A tyrosine on a helix of the target, with a tryptophan on a nearby loop, marks the site this design addresses. The target is a long-chain fatty acid--CoA ligase from Actinomycetota, and the binder is an 85-residue minibinder. All structures and outcomes here are computed predictions, untested by experiment.

Target sequence: MFLDSRRDDLIISGGVNVYPAEIENVLSGLPGVHDVAVFGAPDERWGQRVCAAVVGDVRPDAVVEHARAHLAGYKCPKDVYLVEDLPRTGTGKVRRSQLAGKLGLAT

Starting binder: HNYLYRVFVQVKATKSQMDEFRAFFKEQFPNNPVEIVDKDGEDGLWNIYVDLESERAGKKMITAIEYFFEASFGGNEMKVELTRQ

The predicted pose of the binder on its target:
């Protein structure tokens, strides 16, 4: 079994590839967003659903509206969580695999 | 021909929704041919045909198409068939 490093952050919803970096780049453009991580949470129907953890002085509905204005609908976060900080490695990389668990979404 | 299975989807959708579907399909499945036929332009009925090499690929394609319409538009009325050719 091989893990492709280009797919470490890949979200697969309904068999469709969604890449967190694309979404994070868009969401980072919203004034008041200081930090963002896009991740997959477990979903009964689709395997994963697209979620965003956001640090900043913003409302979750403003984040969703911004996403809808700049992204294809299937890439938009289904849920947005306001957090105080993001779990990062010593190199500054977000530990996306741990976010769902820290937010109480993993089983 | 090289493809043993066909996915058929008949979906009620606007032209704008189908333009978004074309973009989605090109991005996610750039090496898969797709045929999209406007059956009744004002009534918004469309046929989508995708040819695939296996039943498993066909089932995955159906799930991906269903996901696209659900995630993008809250779901569209559709009929789905997978047939061996």
């Amino acid at each position: 079994m091989f893990l492709d490093s280009r797919r470490d952050d890949l979200i697969i919803s309904g068999g469709v590839n969604v890449y967190p970096a694309e979404i994070e780049n868009v969401l980072s453009g919203l004034p008041g967003v200081h930090d963002v991580a896009v991740f997959g949470a477990p979903d009964e129907r689709w395997g994963q659903r697209v979620c965003a953890a956001v640090v900043g002085d913003v409302r979750p509905d403003a984040v969703v509206e911004h996403a809808r204005a700049h992204l294809a609908g299937y890439k938009c976060p289904k849920d947005v969580y306001l957090v105080e900080d993001l779990p990062r490695t010593g190199t500054g990389k977000v530990r996306r695999s741990q976010l769902a668990g820290k937010l109480g979404l993993a089983t | 021909h090289n493809y043993l299975y066909r996915v058929f989807v008949q979906v009620k959708a606007t032209k704008s929704q189908m333009d978004e579907f074309r973009a989605f399909f090109k991005e996610q499945f750039p090496n898969n041919p797709v045929e999209i036929v406007d059956k009744d332009g004002e009534d918004g009925l469309w046929n989508i045909y995708v040819d695939l090499e296996s039943e498993r690929a066909g089932k995955k394609m159906i799930t991906a198409i269903e996901y696209f319409f659900e995630a993008s538009f809250g779901g569209n009325e559709m009929k789905v068939e997978l047939t061996r050719q």

That tyrosine is target Y74, and the tryptophan is target W46. From the binder's first helix, F24, E27 and Q28 meet the tyrosine. From its second, F68, A71 and S72 do the same, T63 and E70 rest on the tryptophan, and Y67 spans both. Each variant is made from the best design so far, initially the starting binder, and compared with it. Residues belong to the binder unless marked as the target's.

Do Q28->Y, T63->S, Y67->H and S72->M reduce the binder's predicted affinity?

Result: Yes, greatly. The variant cannot be placed reliably on the target, so its contacts are unknown. Y67 and S72 both hydrogen-bond to the backbone of target Y74, and a shorter histidine and a methionine with no hydroxyl may fail to replace them.

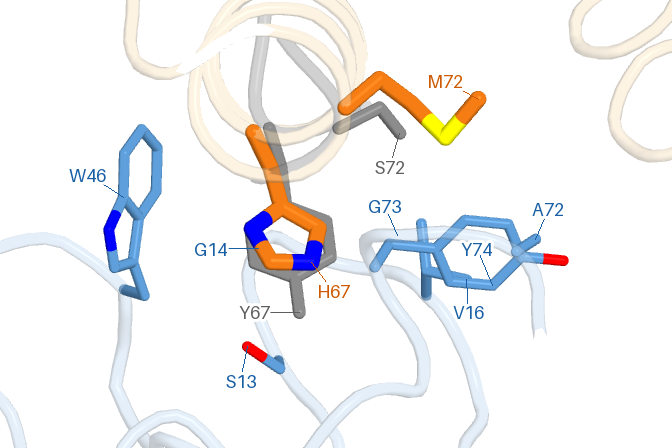
Y67->H and S72->M near target V16, W46 and Y74, with old side chains gray, new ones orange and target residues blue. In every panel, a dashed line is a polar contact in that particular model; some don't hold up in repeat predictions, and the text doesn't count them.

Where does a variant with E20->D, A64->V, F68->Y and E70->Q stand against the best design so far?

Result: Behind it in predicted binding. V64 packs against target G15 and V16 but lacks alanine's backbone hydrogen bond to target G14. Neutral Q70 stays on target W46 and gives up the salt bridge to target R45. Either loss could contribute.

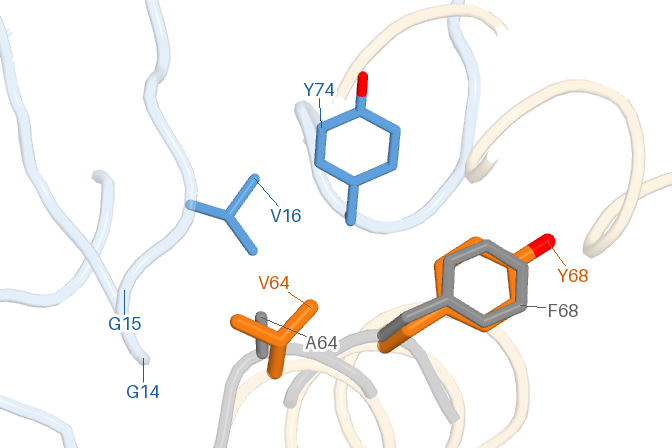
A64->V and F68->Y beside target G14, G15, V16 and Y74.

Would E27->I, Y67->V, F68->L and E70->H be worth keeping?

Result: No, predicted binding declines steeply, and no dependable complex emerges. The mutations remove two aromatic rings from around target Y74 and the acids that pair with target K75 and R45, so packing and charge pairing probably both suffer.

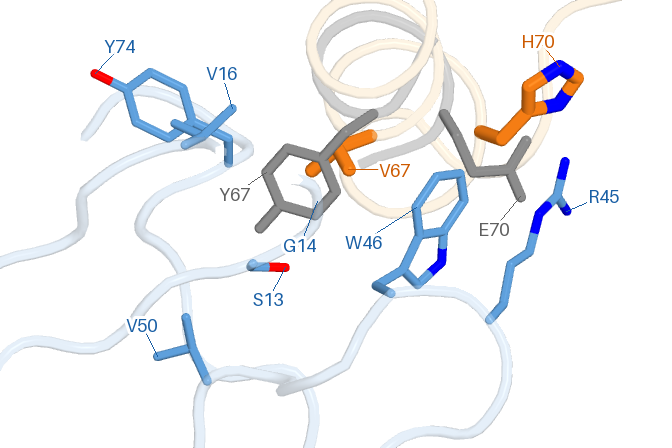
Y67->V and E70->H with target V16, R45, W46 and Y74.

Do D19->A, Q28->H, P33->D and T63->M reduce predicted affinity?

Result: No, they raise it, and all four are carried forward. H28 gives up glutamine's hydrogen bond to the backbone of target N17, but keeps the one to target Y74 and now packs against that residue too. M63 meets target G14 and W46 as threonine does, with a longer, greasier side chain. Positions 19 and 33 make no lasting contact, so better packing at 28 or 63 is plausible, though no mutation is isolated.

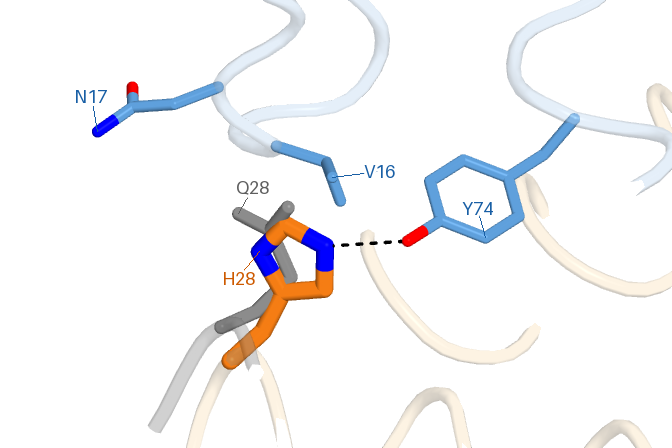
Q28->H with target V16, N17 and Y74.

Where does a variant with A64->V and Y67->F stand?

Result: Behind the best design so far, as modelled. F67 covers the same target residues as tyrosine, but without a hydroxyl it loses the hydrogen bond to the backbone of target Y74. E27 also loses its bond to that residue. The hydroxyl may matter, although V64, now pressing on target V16, could share the blame.

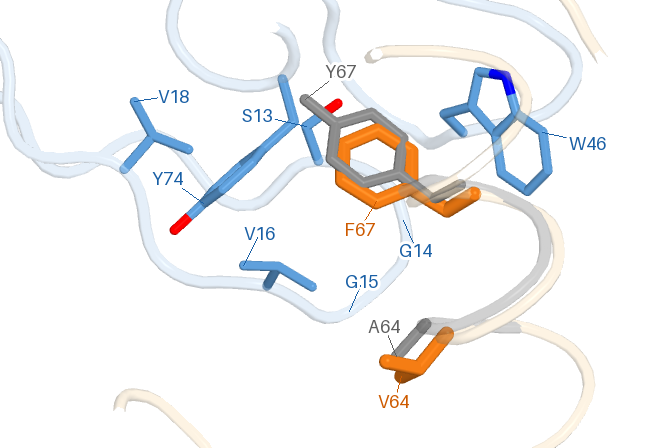
Y67->F and A64->V among target G14, V16, W46 and Y74.

If F24->Y, E66->D, E70->Y and A71->V were adopted, would they be worth keeping?

Result: No, expected binding falls sharply, and the binder's placement becomes uncertain. F24 and A71 lie against target Y74, while E66 and E70 lie against target W46. Extra bulk beside either ring might crowd the interface.

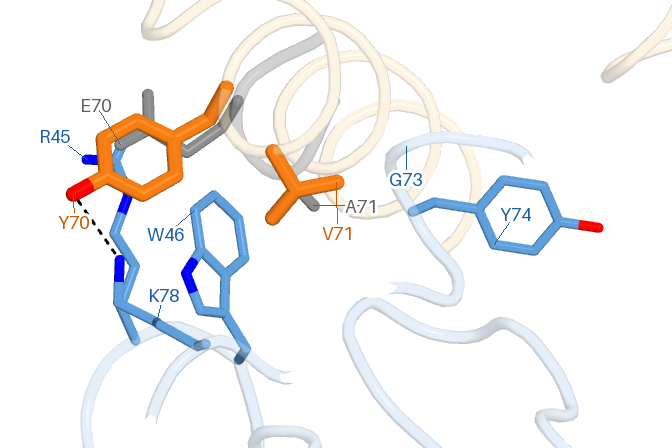
A71->V and E70->Y near target R45, W46, Y74 and K78.

Do E66->K and A71->V lower the computed affinity?

Result: Yes, by a wide margin. K66 only grazes target W46, where glutamate packs, and it brings a positive charge toward the loop bearing target R45. V71 keeps contact with target Y74 and adds target K78. Charge repulsion or a branched side chain in a tight space could be responsible.

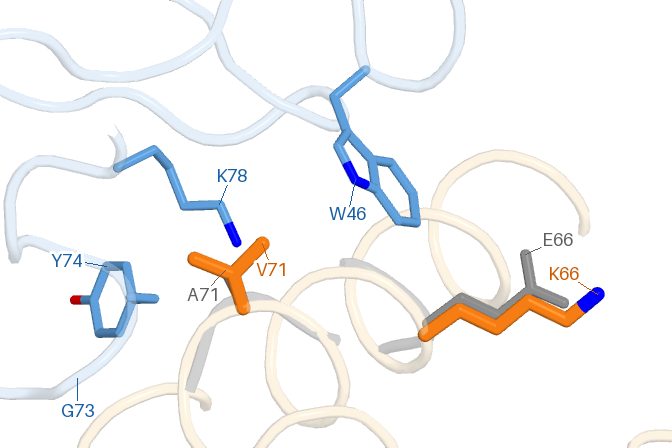
A71->V and E66->K with target W46, Y74 and K78.

How does a variant with E27->Q, K60->S, A64->M and A71->T compare with the best design so far?

Result: It is predicted to fall far behind. Q27 still hydrogen-bonds to target Y74 but cannot form the salt bridge to target K75. M64 settles on target G15 and V16, T71 reaches target K78, and position 60 stays clear. The added contacts may be crowding, or may simply fail to repay the lost charge pair.

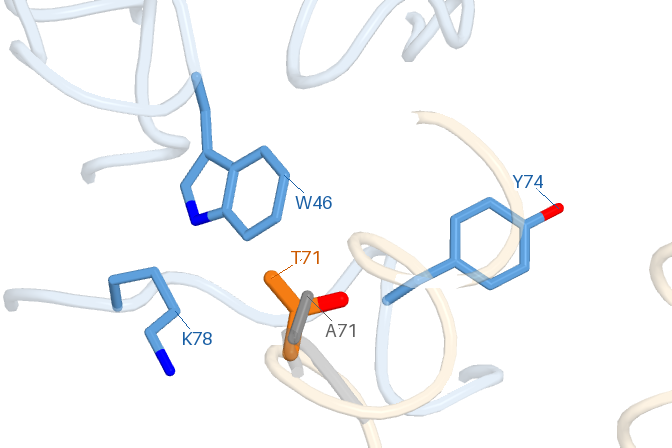
A71->T beside target W46, Y74 and K78.

Would E27->W and H28->Y be worth adopting?

Result: No, modelled binding is much poorer, with no trustworthy bound arrangement. Both original residues hydrogen-bond to target Y74, and E27 also pairs with target K75. Two larger rings side by side probably suit this polar patch badly.

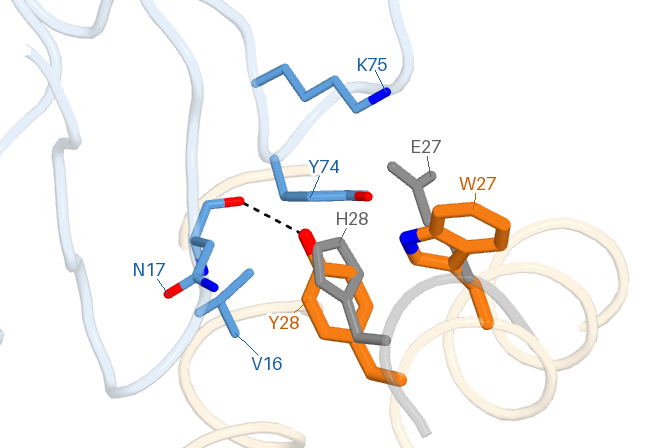
H28->Y and E27->W near target V16, N17, Y74 and K75.

Do E20->T, E66->L, Y67->W and A71->E reduce predicted affinity?

Result: Yes, they reduce it. W67 hydrogen-bonds to target S13, and E71 gains a hydrogen bond to target W46 and a salt bridge with target K78, while T20 and L66 make little or no contact. However, positions 67 and 72 both lose their bonds to the backbone of target Y74, which may be worth more than the gains.

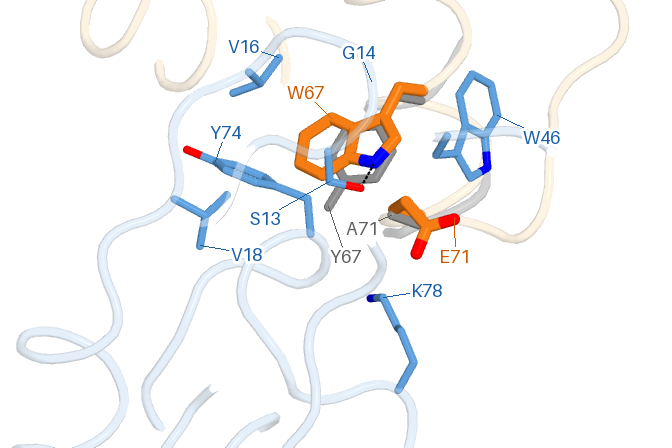
Y67->W and A71->E among target S13, W46, Y74 and K78.

Where do E20->D, A64->E, E70->R and S72->F leave the binder?

Result: Far behind the best design so far in predicted binding, and without a reliable position on the target. Small S72 fits against target G73 and bonds to the backbone of target Y74, a role phenylalanine is unlikely to fill. R70 might also repel target R45.

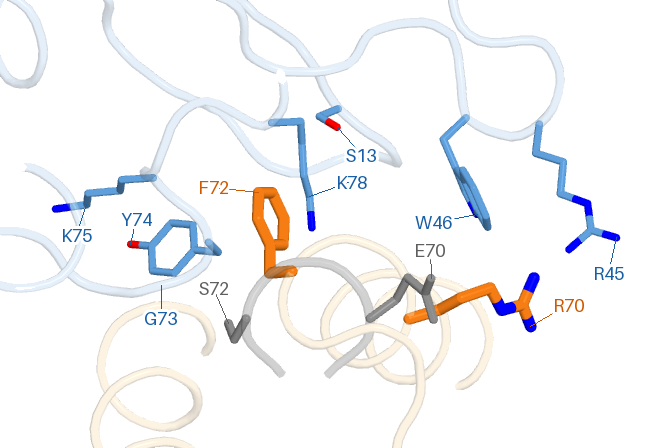
S72->F and E70->R near target R45, W46, G73 and Y74.

Would K26->E and M63->F be worth keeping?

Result: Yes, predicted binding improves, and both are carried forward. F63 touches target G14 and W46 just as methionine does, but a flat, rigid ring may fit better against a glycine and an indole. E26 has no steady contact, though its charge could suit a site rich in lysine and arginine. In this design, E20 also forms a salt bridge with target R68.

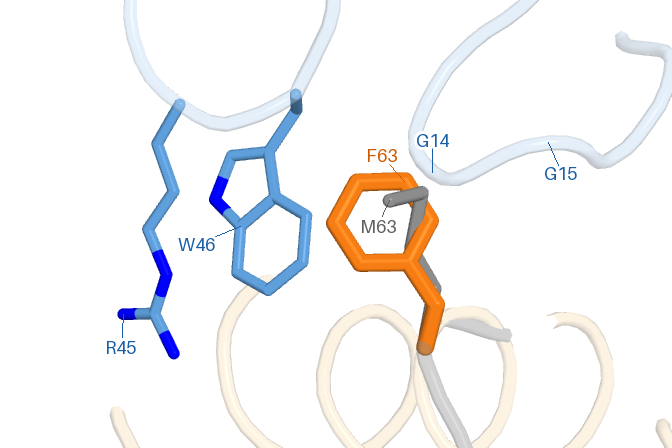
M63->F with target G14, G15, R45 and W46.

Do F68->L and E70->P weaken expected binding?

Result: Yes, severely, and the modelled complex is too uncertain to read. F68 normally rests on target Y74 and E70 on target W46. Proline lacks the backbone NH that a helix uses and may distort the second helix, while leucine removes an aromatic contact.

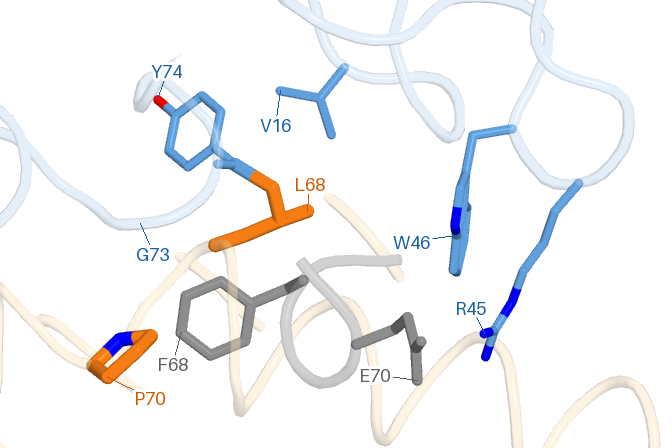
F68->L and E70->P near target V16, W46 and Y74.

Where does a variant with H28->Q, N32->Q, F63->M and T83->S stand?

Result: Far behind the best design so far, by prediction. Q28 regains the bond to the backbone of target N17 but stops packing against target Y74, and M63 still meets target G14 and W46. E70 pairs with target R45 while E20 parts from target R68. Positions 32 and 83 lie outside the interface, so the two reversions are the likelier causes.

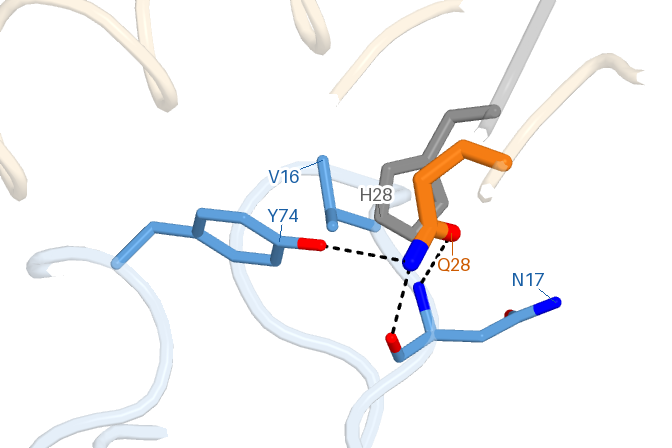
H28->Q beside target V16, N17 and Y74.

If E27->Y and H28->Q were adopted, would they help?

Result: No, computed binding drops a long way. Y27 merely brushes target Y19, Y74 and K75, where glutamate makes a hydrogen bond and a salt bridge. Q28 again lacks histidine's packing on target Y74. Together they appear to loosen the first helix's hold.

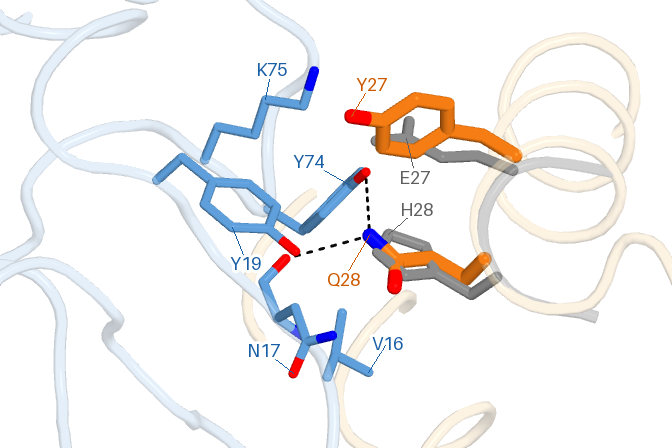
H28->Q and E27->Y with target N17, Y19, Y74 and K75.

Do E20->A, E27->K, F63->W and Y67->A reduce predicted affinity?

Result: Yes, drastically, leaving no credible docked position. The acids that pair with target R68 and K75 are gone, and alanine cannot span target V16, W46 and Y74 as tyrosine does. Amid such changes, tryptophan at 63 cannot be judged.

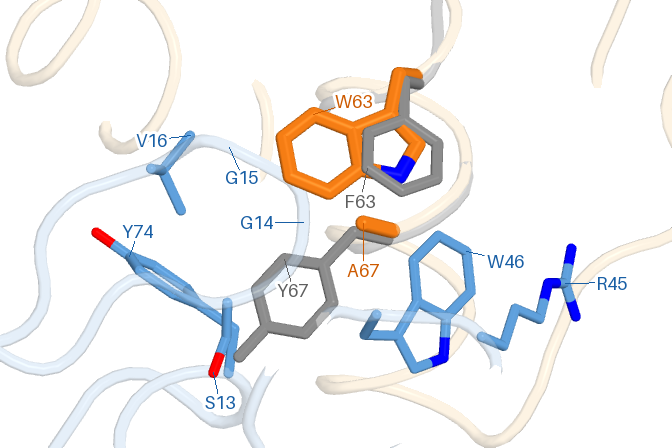
F63->W and Y67->A, with the variant laid onto the earlier design's pose, near target G14, V16, W46 and Y74.

How does a variant with A64->W and E70->H compare with the best design so far?

Result: It trails badly in predicted binding. W64 hydrogen-bonds to the backbone of target G14, H70 stays on target W46, and E66 pairs with target R45. But E27 loses its bonds to target Y74 and K75, and H28 leaves target V16. The bulky tryptophan may be levering the first helix away.

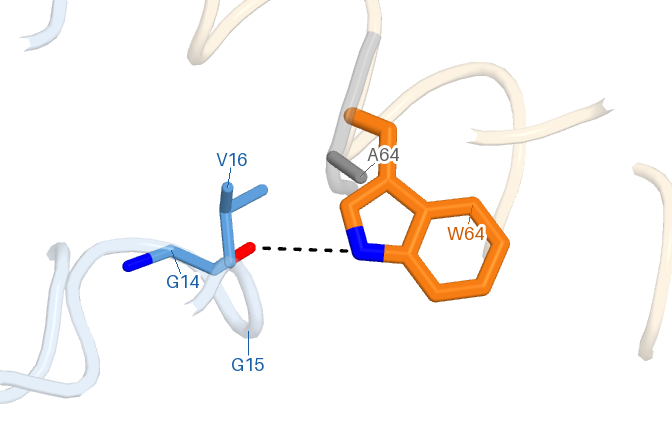
A64->W against target G14, G15 and V16.

Would D51->S and A71->S be worth keeping?

Result: Not especially; predicted binding barely changes, and neither is carried forward. S71 still packs against target Y74, though alanine's backbone hydrogen bond to target K78 is absent. Position 51, on a strand, makes no steady contact. Serine seems small enough to be tolerated at 71.

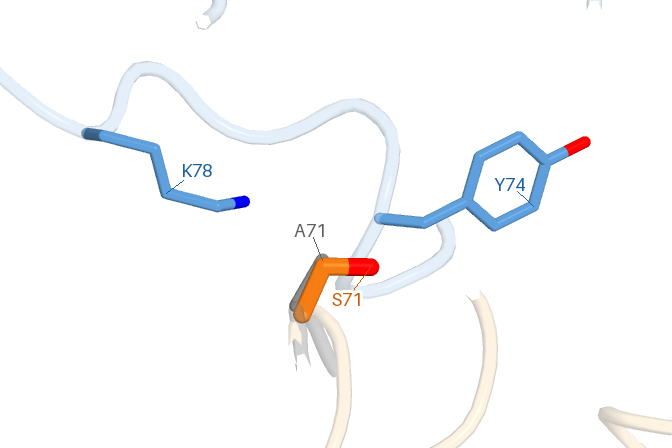
A71->S with target Y74 and K78.

Do A19->N and F63->M lower the modelled affinity?

Result: Yes, they lower it. M63 keeps target G14 but loses target W46, and again E70 gains a salt bridge to target R45 as E20 loses its own to target R68. Position 19 stays out of contact, which points toward the ring at 63 without proving its role.

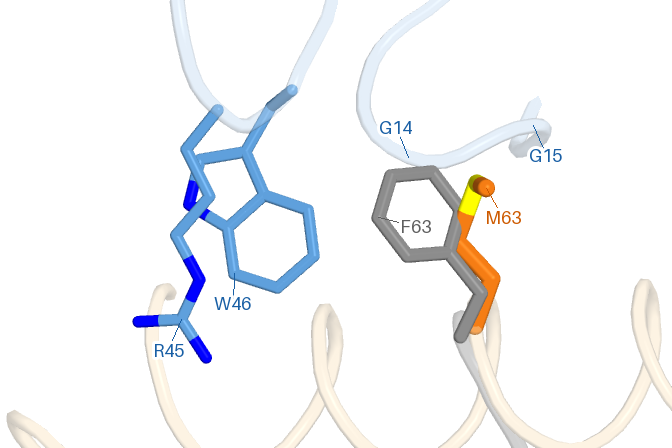
F63->M beside target G14, G15, R45 and W46.

The best design overall carries D19->A, K26->E, Q28->H, P33->D and T63->F. It is predicted to bind far better than the starting binder, and its interface is modelled with confidence.

Final binder: HNYLYRVFVQVKATKSQMAEFRAFFEEHFPNNDVEIVDKDGEDGLWNIYVDLESERAGKKMIFAIEYFFEASFGGNEMKVELTRQ

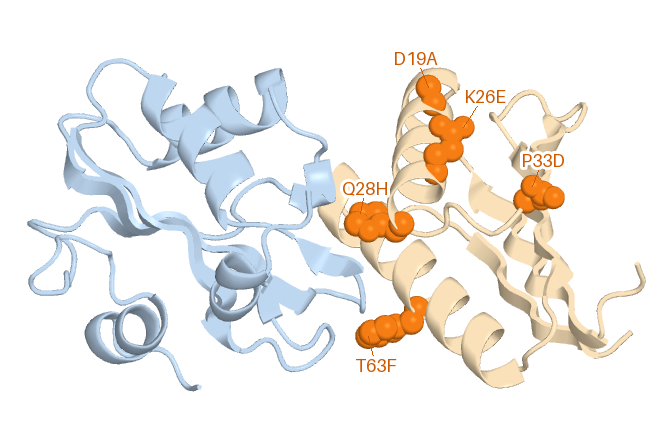
The whole final complex, with the target pale blue, the binder pale orange and side chains that differ from the start as orange spheres.

The predictions favor a binder that surrounds target Y74 from two helices. F24, H28, Y67, F68 and A71 pack against it, E27 and H28 hydrogen-bond to it, and Y67 and S72 bond to its backbone. They favor tyrosine at 67, which combines broad packing with a hydroxyl, and phenylalanine at 63 against target G14 and W46. Acids at 20 and 27 suit target R68 and K75, whereas a salt bridge from E70 to target R45 appears dispensable. Small residues are favored at 64, 71 and 72.

They argue against adding bulk at those small positions, removing the charge at 27, replacing the rings at 67 and 68, or putting proline or positive charges near the end of the second helix. Since the mutations come in groups, each preference is an inference. Across these variants, new contacts elsewhere do not make up, in predicted binding, for a looser hold on target Y74.